The starting design was a 64-residue minibinder with four strands and one helix, set against an RNA polymerase sigma-70 region 2 domain-containing protein from Bacteroidota. Its strands lay across target helices and loops, while its helix covered a second, helical patch.

Target sequence: MSVYTVEELIEGIRLQDNAVLQYIYKEYYPTVYHFILSNSGTPDDAKDIFQESIIIIYRKLKEENHFFLNSSFKTFIYSIARHLWLKNLRNQKYEDKKIADQQKFIELKEEPFKIENEDLRMRLYQKYFMKLPEDCQKILSLTVKDVPQKEIARILGFKSENYVKKRKHFCKEFLVRKIKEDPLYNDLLDE

Starting binder sequence: DELSIYQVKKENGNVAFLPADKDKDGKLYADIFIDDGDSQKAFTVYLKDKDEIEKVLVYLYLRI

This is the structural model for those sequences.
Amino acid sequence: MSVYTVEELIEGIRLQDNAVLQYIYKEYYPTVYHFILSNSGTPDDAKDIFQESIIIIYRKLKEENHFFLNSSFKTFIYSIARHLWLKNLRNQKYEDKKIADQQKFIELKEEPFKIENEDLRMRLYQKYFMKLPEDCQKILSLTVKDVPQKEIARILGFKSENYVKKRKHFCKEFLVRKIKEDPLYNDLLDE
Amino acid sequence: DELSIYQVKKENGNVAFLPADKDKDGKLYADIFIDDGDSQKAFTVYLKDKDEIEKVLVYLYLRI
Repeated sequence: MSVYTVEELIEGIRLQDNAVLQYIYKEYYPTVYHFILSNSGTPDDAKDIFQESIIIIYRKLKEENHFFLNSSFKTFIYSIARHLWLKNLRNQKYEDKKIADQQKFIELKEEPFKIENEDLRMRLYQKYFMKLPEDCQKILSLTVKDVPQKEIARILGFKSENYVKKRKHFCKEFLVRKIKEDPLYNDLLDE
Repeated sequence: DELSIYQVKKENGNVAFLPADKDKDGKLYADIFIDDGDSQKAFTVYLKDKDEIEKVLVYLYLRI
């Protein structure tokens, strides 16, 4: 069991609590260390990226008194560290090539990646999102802004949060059906 | 270097994170990290403006 809850970890960072910060370093630094070293980094890089990750979190907490995290703290800090490292790798490739047009794709060593199918998938979802009924678009937009279903119901004038839940399910199924009917869908089946 | 970190809770309870940042030229982009258990995939998308961040979050929410 974790010594600290996610809320306690966030508060410890906000207050610069040394005991919490030491716990965070002990518990989460190894994951970042292994990722960085597996992806062309040095131990100094891992240390710098982890420290920068903590600084970024601290700055966001000073800007947002009501920050809420829907996931584990491990997942959260790891996503930041991966982003910072990917940004660092992107900058290195830009400097090496001097005229780099292809900064969109970086191969992470542990995860071979075929980007063209994912780009096609994203484009199909976005295409058919715009063709959803208007209430579907509003429900999904509010959902991704982390608006609770009860408040979505109030904002959009629906009967209850159960209605929003059922309608959201319909919206997703409608979208998936339209995507499967698109001629380009066969290109996604190779995945 | 104005990193913004967006999150969306999927219906299965998992959370997707979307870091959005600006490159050296000031162009807005977001990093998509897809973790399917056995593999991790990274995909960078350049965005015209912050309104397109919402479209990416909808994609992540709906992605099967």

Every binding verdict here comes from a predicted interface, with structures and outcomes alike computed rather than measured.

On the strands, binder Ile5 and Phe17 rested against target Phe76, while binder Asp21 and Asp31 hydrogen-bonded to target His83 and formed salt bridges with target Lys87 and Arg90, respectively. On the helix, binder Val58, Tyr59, Tyr61 and Leu62 met a largely hydrophobic surface that included target Met122, Tyr125, Leu140 and Val144. Each step made substitutions in the current lead, initially this design, and was compared with it.

Step 1 introduced Q40I and K41F on the fourth strand, and computed binding went up. Gln40 had hydrogen-bonded to target Arg82; isoleucine instead packed against target Phe113, and its backbone bonded to that of target Lys114. Lys41 had hardly reached the target, whereas phenylalanine lay against target Lys114 and Glu116. These nonpolar, strand-friendly residues may have helped secure the target loop alongside the sheet. Both were carried forward.

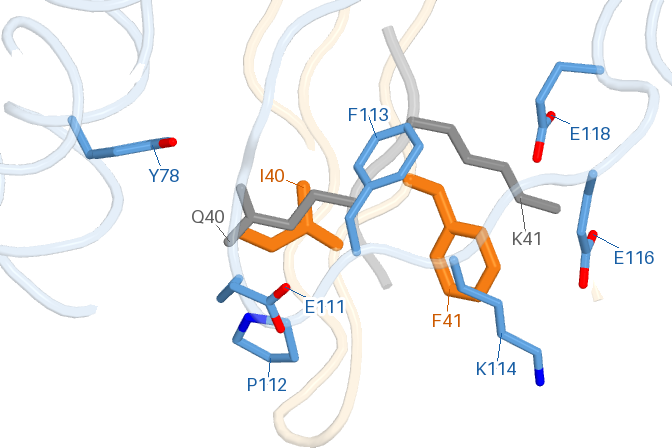
Q40I and K41F near target Phe113, Lys114 and Glu116, with old side chains gray, new ones orange and target residues blue. These views use one predicted model apiece and draw its polar contacts as dashes; the text goes by what most predictions agree on, which may be fewer bonds.

Step 2, I40V with F43Y on the same strand, was predicted to bind more weakly. Valine still met target Phe113 and added Ile115, while its backbone bond moved to target Glu116. Tyrosine kept the phenylalanine's partners, target Glu118 and Met122. These local contacts did not explain the decline, although binder contacts with target Asn70 were lost elsewhere.

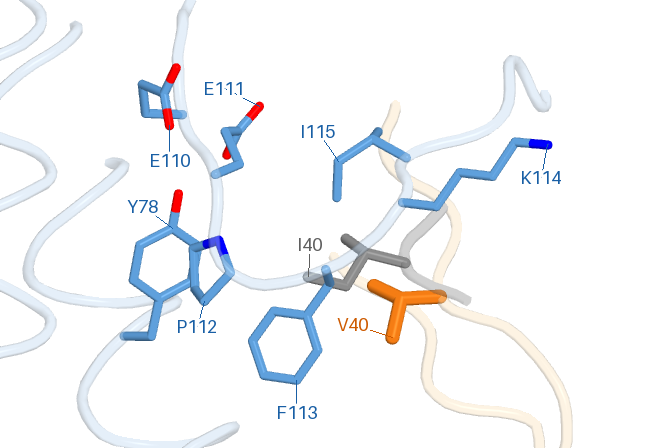
I40V beside target Phe113, Lys114 and Ile115.

In step 3, L3F in the opening loop and L62I on the helix were expected to reduce affinity. Phenylalanine reached only what Leu3 already had, target Ile56 and His83. Ile62 kept target Tyr125, Lys172 and Leu175 but lost Leu140, so branching nearer the backbone may have suited this patch less well.

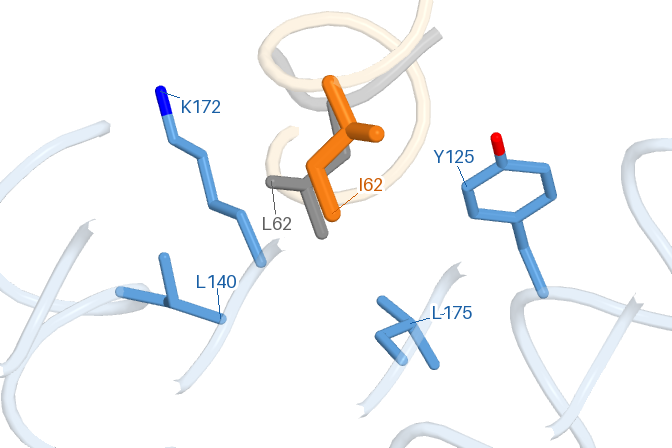
L62I among target Tyr125, Leu140, Lys172 and Leu175.

Step 4 placed E54R and Y61Q on the helix, and computed binding went down. Glu54's salt bridge with target Lys145 gave way to two neighboring positive charges. Tyr61 had covered target Leu140, Thr143 and Val144, of which glutamine retained only Val144. Repulsion, reduced packing or both could account for the result.

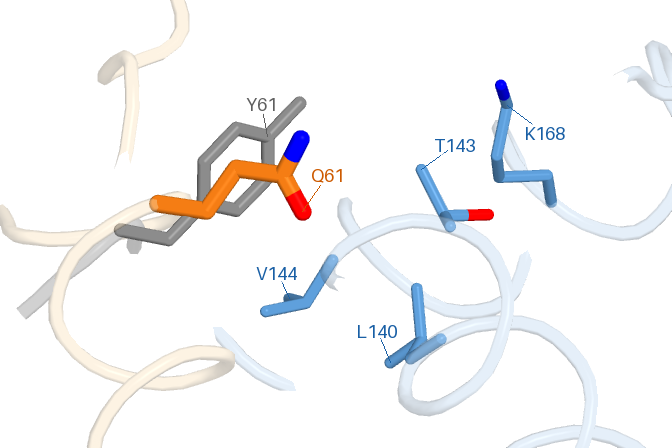
Y61Q facing target Leu140, Thr143 and Val144.

With Q7I on the first strand and S39K on the fourth, step 5 was predicted to bind more tightly. Gln7 had hydrogen-bonded to the backbone of target Phe68 and Asn70; isoleucine settled against target Phe67 and Phe76, aromatic rings well suited to a nonpolar partner. Ser39 had only grazed the target, while lysine reached the oppositely charged target Glu116. Either could have contributed, and the pair joined the current lead.

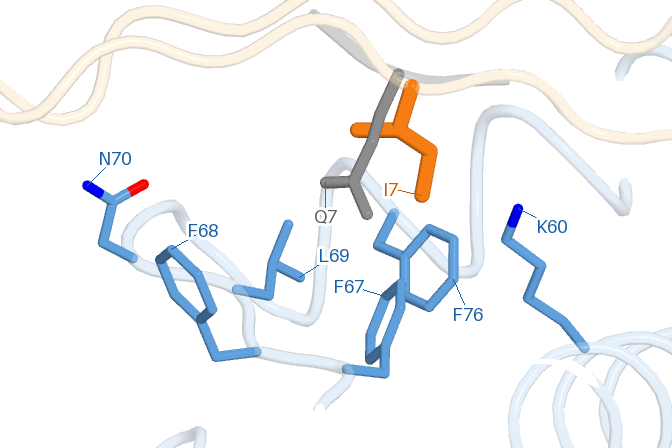
Q7I near target Phe67, Phe68, Asn70 and Phe76.

Step 6 combined F17E on the second strand with V58T on the helix, and computed binding fell sharply. Phe17 had sat against target Leu69, Thr75, Phe76 and Ser79, and Val58 against target Phe129, Leu140, Ser141 and Val144. The variant could not be placed reliably, leaving its contacts unknown. Burying a charge and a hydroxyl in these largely nonpolar sites was probably costly.

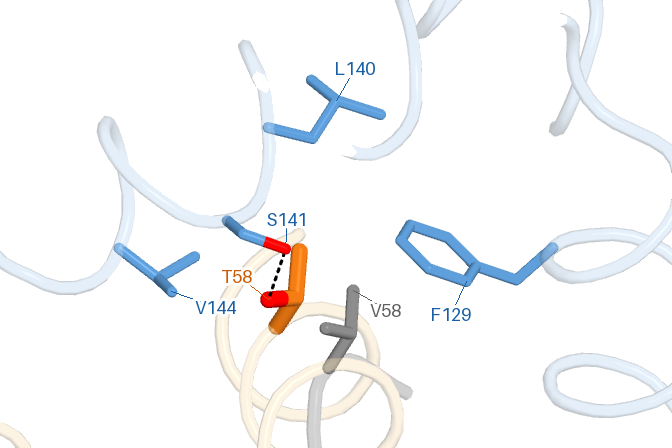
V58T with target Phe129, Leu140, Ser141 and Val144.

Step 7, I7N with D31Y on the third strand, was expected to reduce affinity greatly. It removed the nonpolar partner of target Phe67 and Phe76, along with the carboxylate that engaged target His83 and Arg90. No dependable bound arrangement emerged, so the cause is uncertain, but asparagine offers little hydrophobic surface and tyrosine cannot replace a salt bridge.

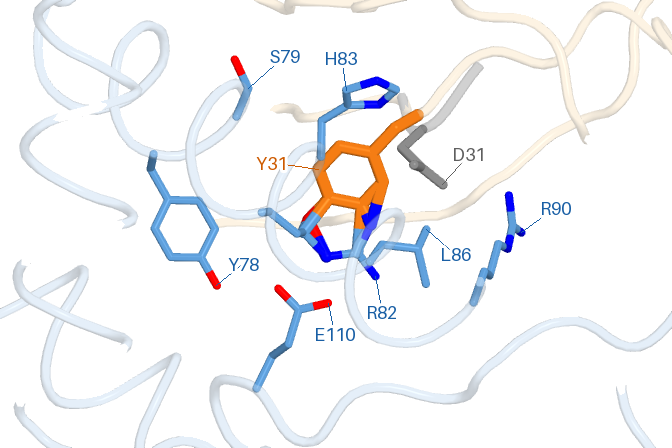
D31Y near target His83, Leu86 and Arg90.

Step 8 paired F17V with Y29K on the third strand and lowered computed binding. Valine kept target Phe76 and Ser79 but no longer reached Leu69 or Thr75. Tyr29 had leaned on target His83 and Arg90; lysine lost the histidine and put a positive charge beside the arginine. Both the smaller footprint and the charge mismatch were plausible costs.

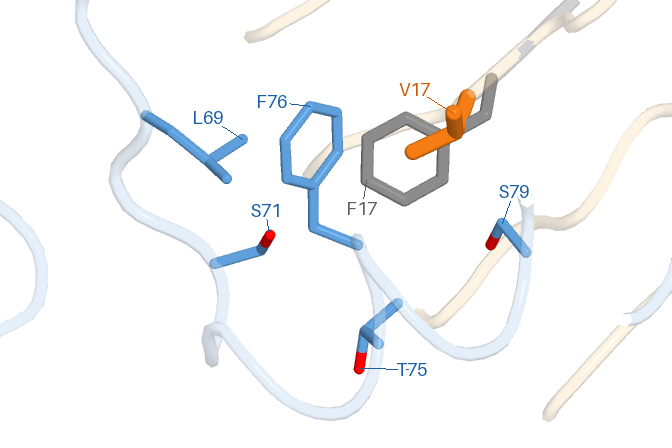
F17V with target Leu69, Thr75, Phe76 and Ser79.

In step 9, F33W on the third strand and K55F on the helix gave a design predicted to bind far more weakly. Phe33 had nestled among target Thr75, Tyr78, Ser79, Arg82 and Phe113, whereas Lys55 had been at the fringe of the interface. The new complex was too uncertain to read contacts from. Tryptophan may have been too bulky, though K55F cannot be excluded as the cause.

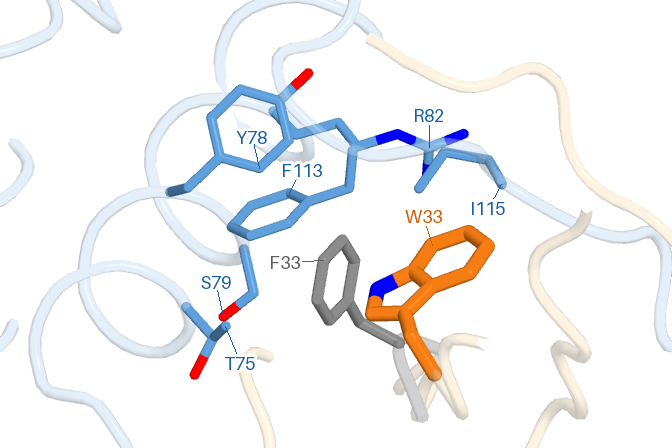
F33W laid onto the earlier design's pose, beside target Tyr78, Arg82 and Phe113.

D31E and F33M, in step 10, were expected to reduce affinity. The longer glutamate preserved the salt bridge with target Arg90 but lost the hydrogen bond to target His83. Methionine retained target Tyr78, Ser79 and Arg82 while giving up Thr75 and Phe113. This suggests that shape mattered on the third strand even when charge and hydrophobicity were conserved.

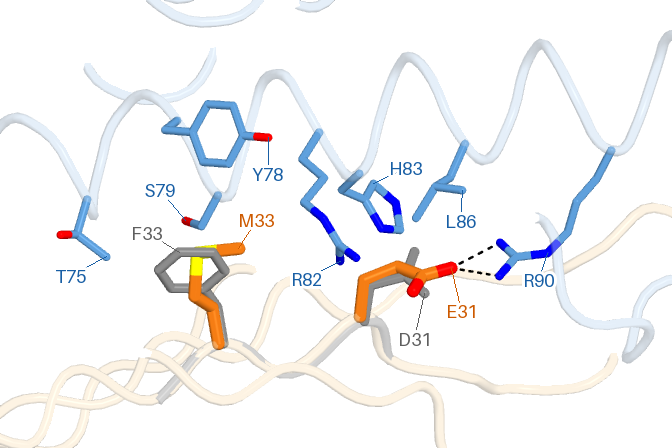
F33M and D31E opposite target Tyr78, Arg82, His83 and Arg90.

Step 11 made D21Y on the second strand and E54L on the helix, and computed binding dropped steeply. Tyr21 still touched target Lys87, but without aspartate's salt bridge or its hydrogen bond to target His83. Leu54 likewise stayed against target Lys145 with no charge pairing, and lost target Ser141. Removing the acidic partners of both lysines probably explained much of the drop.

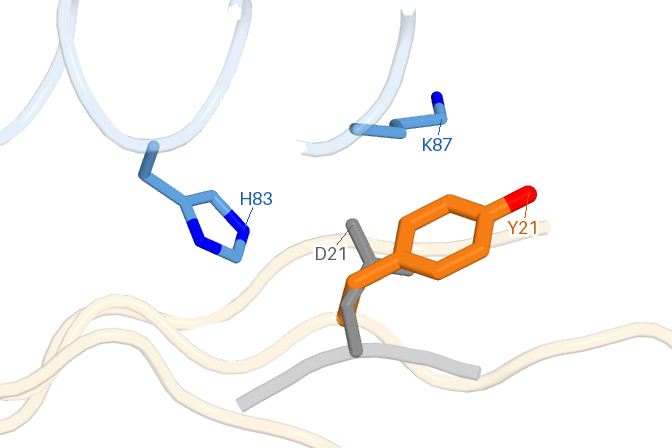
D21Y next to target His83 and Lys87.

The step 12 design, carrying L3Y and F43R, was predicted to bind more weakly. Tyr3 held on to target Ile56 but not His83. Arg43 formed a salt bridge with target Asp119 and abandoned phenylalanine's packing against target Glu118 and Met122. The new charge pair apparently did not make up for the lost packing.

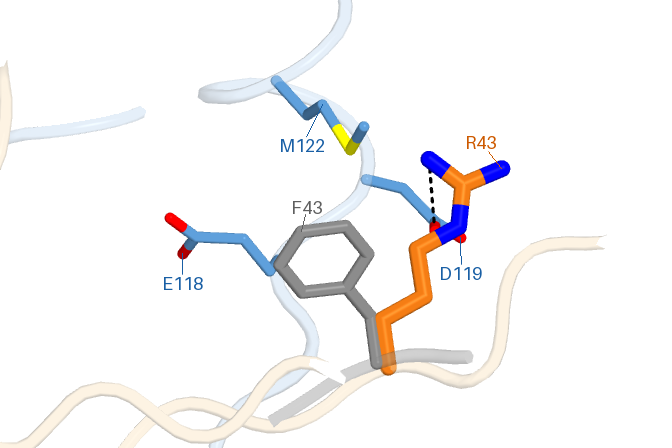
F43R near target Glu118, Asp119 and Met122.

Step 13 joined F17V to the loop substitution K24I, and computed binding declined. Valine again fell short of target Leu69 and Thr75. Ile24 kept target Tyr94 but lost lysine's contact with target Asn91 and its salt bridge to target Glu95. The repeated result pointed toward a need for a large side chain at binder position 17, although F17V was never tested alone.

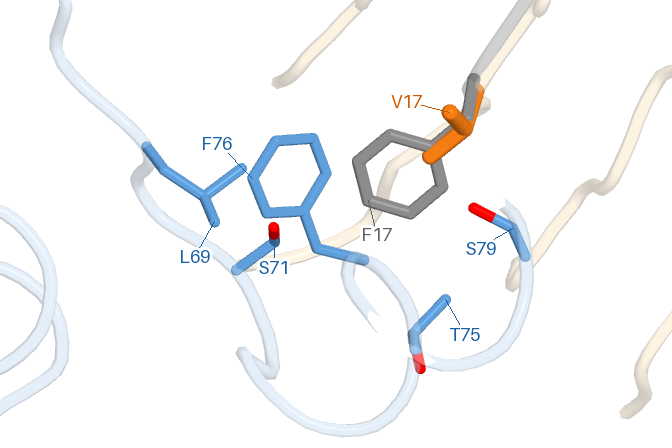
F17V facing target Leu69, Ser71, Thr75 and Phe76.

In step 14, the helix substitutions E54D and Y59S were expected to reduce affinity. Aspartate maintained the salt bridge with target Lys145 but no longer packed against it or target Ser141. Serine still touched target Met122 while losing tyrosine's contact with target Tyr125. The shorter side chains probably left the helix less snugly seated.

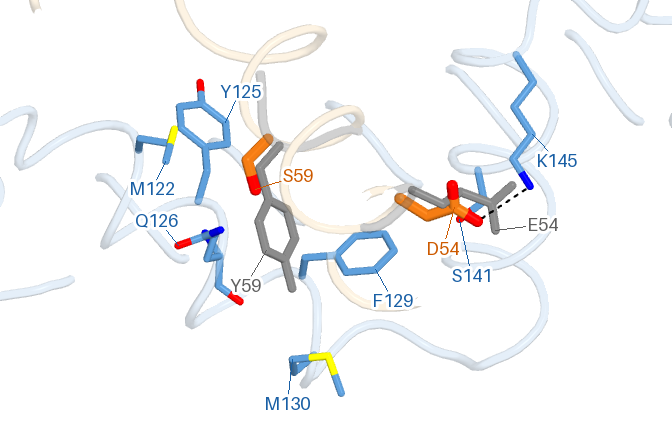
Y59S and E54D with target Met122, Tyr125, Ser141 and Lys145.

Step 15 brought together Y29N and, on the fourth strand, A42M; predicted binding was much weaker. Asn29 kept target Arg90 but lost His83. Ala42 had shared a backbone hydrogen bond with target Glu116, which disappeared as methionine packed against target Arg82 and Phe113. The added bulk may have disturbed the strand pairing. Binder hydrogen bonds to target Phe68 and Asn70 were also lost.

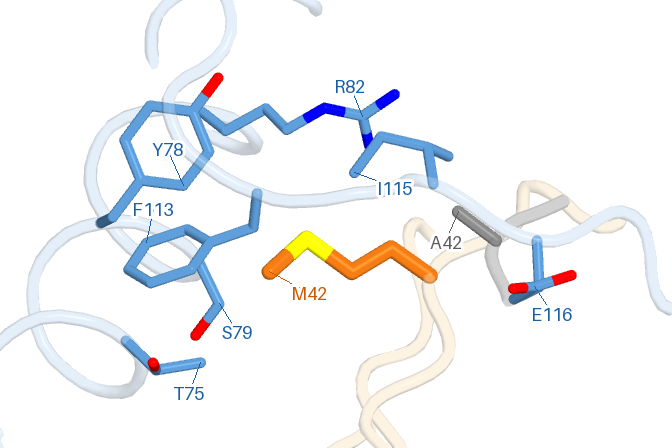
A42M near target Arg82, Phe113 and Glu116.

Step 16, P19L on the second strand with F43M, was expected to enhance affinity. Leucine kept proline's contact with target His83 and added Ser79; it also supplies the backbone NH that proline lacks, which generally suits a strand. Met43 retained target Glu118 and Met122 and reached Asp119, while binder Ala42 gained a backbone bond to target Glu118. A flexible nonpolar side chain may have let that pairing extend. Both substitutions entered the current lead, their separate effects unresolved.

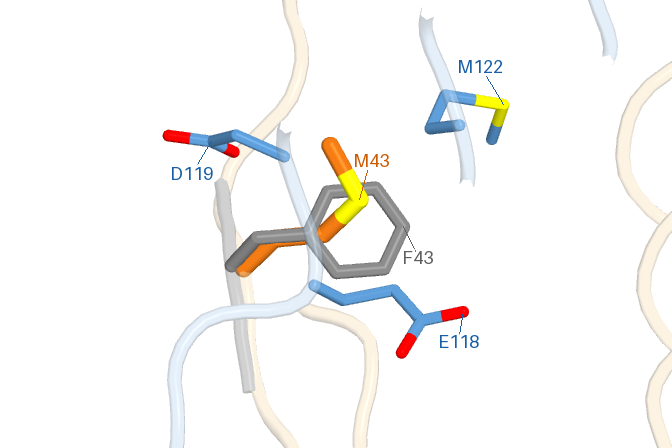
F43M beside target Glu118, Asp119 and Met122.

Step 17 tried V56A and V58I on the helix, leaving computed binding essentially unchanged. Alanine only skimmed target Met122, against which Val56 had packed, while Ile58 met the same target residues as valine. The site seemed to tolerate these modest nonpolar changes, unless their effects cancelled. Neither was kept.

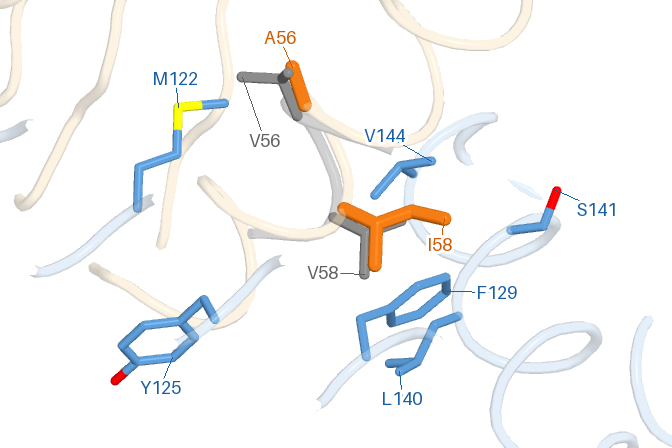
V58I and V56A with target Met122, Phe129, Leu140 and Val144.

The best design was the one from step 16, carrying Q7I, P19L, S39K, Q40I, K41F and F43M. It was predicted to bind far more tightly than the starting design, with a confidently modelled interface.

Final binder sequence: DELSIYIVKKENGNVAFLLADKDKDGKLYADIFIDDGDKIFAMTVYLKDKDEIEKVLVYLYLRI

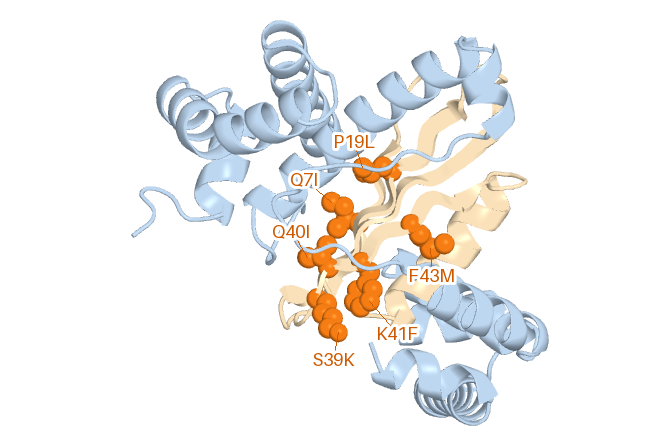
The whole final complex, with the target pale blue, the binder pale orange and side chains that differ from the start as orange spheres.

Because substitutions came in pairs, preferences at single positions remain inferences. On the binder's strands, the predictions favor nonpolar side chains of fitting size: Ile7 and Phe17 around target Phe76, Leu19 by target Ser79 and His83, and Phe33 against target Tyr78 and Arg82. They also favor a fourth strand whose backbone pairs with target Glu116 and Glu118, carrying nonpolar Ile40, Phe41 and Met43, a small Ala42, and Lys39 to complement target Glu116.

The favored charge pairs are binder Asp21, Asp31 and Glu54 opposite target Lys87, Arg90 and Lys145, respectively, and binder Lys24 opposite target Glu95. Binder Tyr29 is best kept against target His83. On the helix, the predictions favor valine or isoleucine at position 58, with Tyr59, Tyr61 and Leu62 covering the hydrophobic patch. They argue against polar replacements at binder positions 7, 17 and 58, positive charges at 29, 43 and 54, extra bulk at 33 and 42, and shrinking the aromatic side chains at 17, 29, 59 and 61.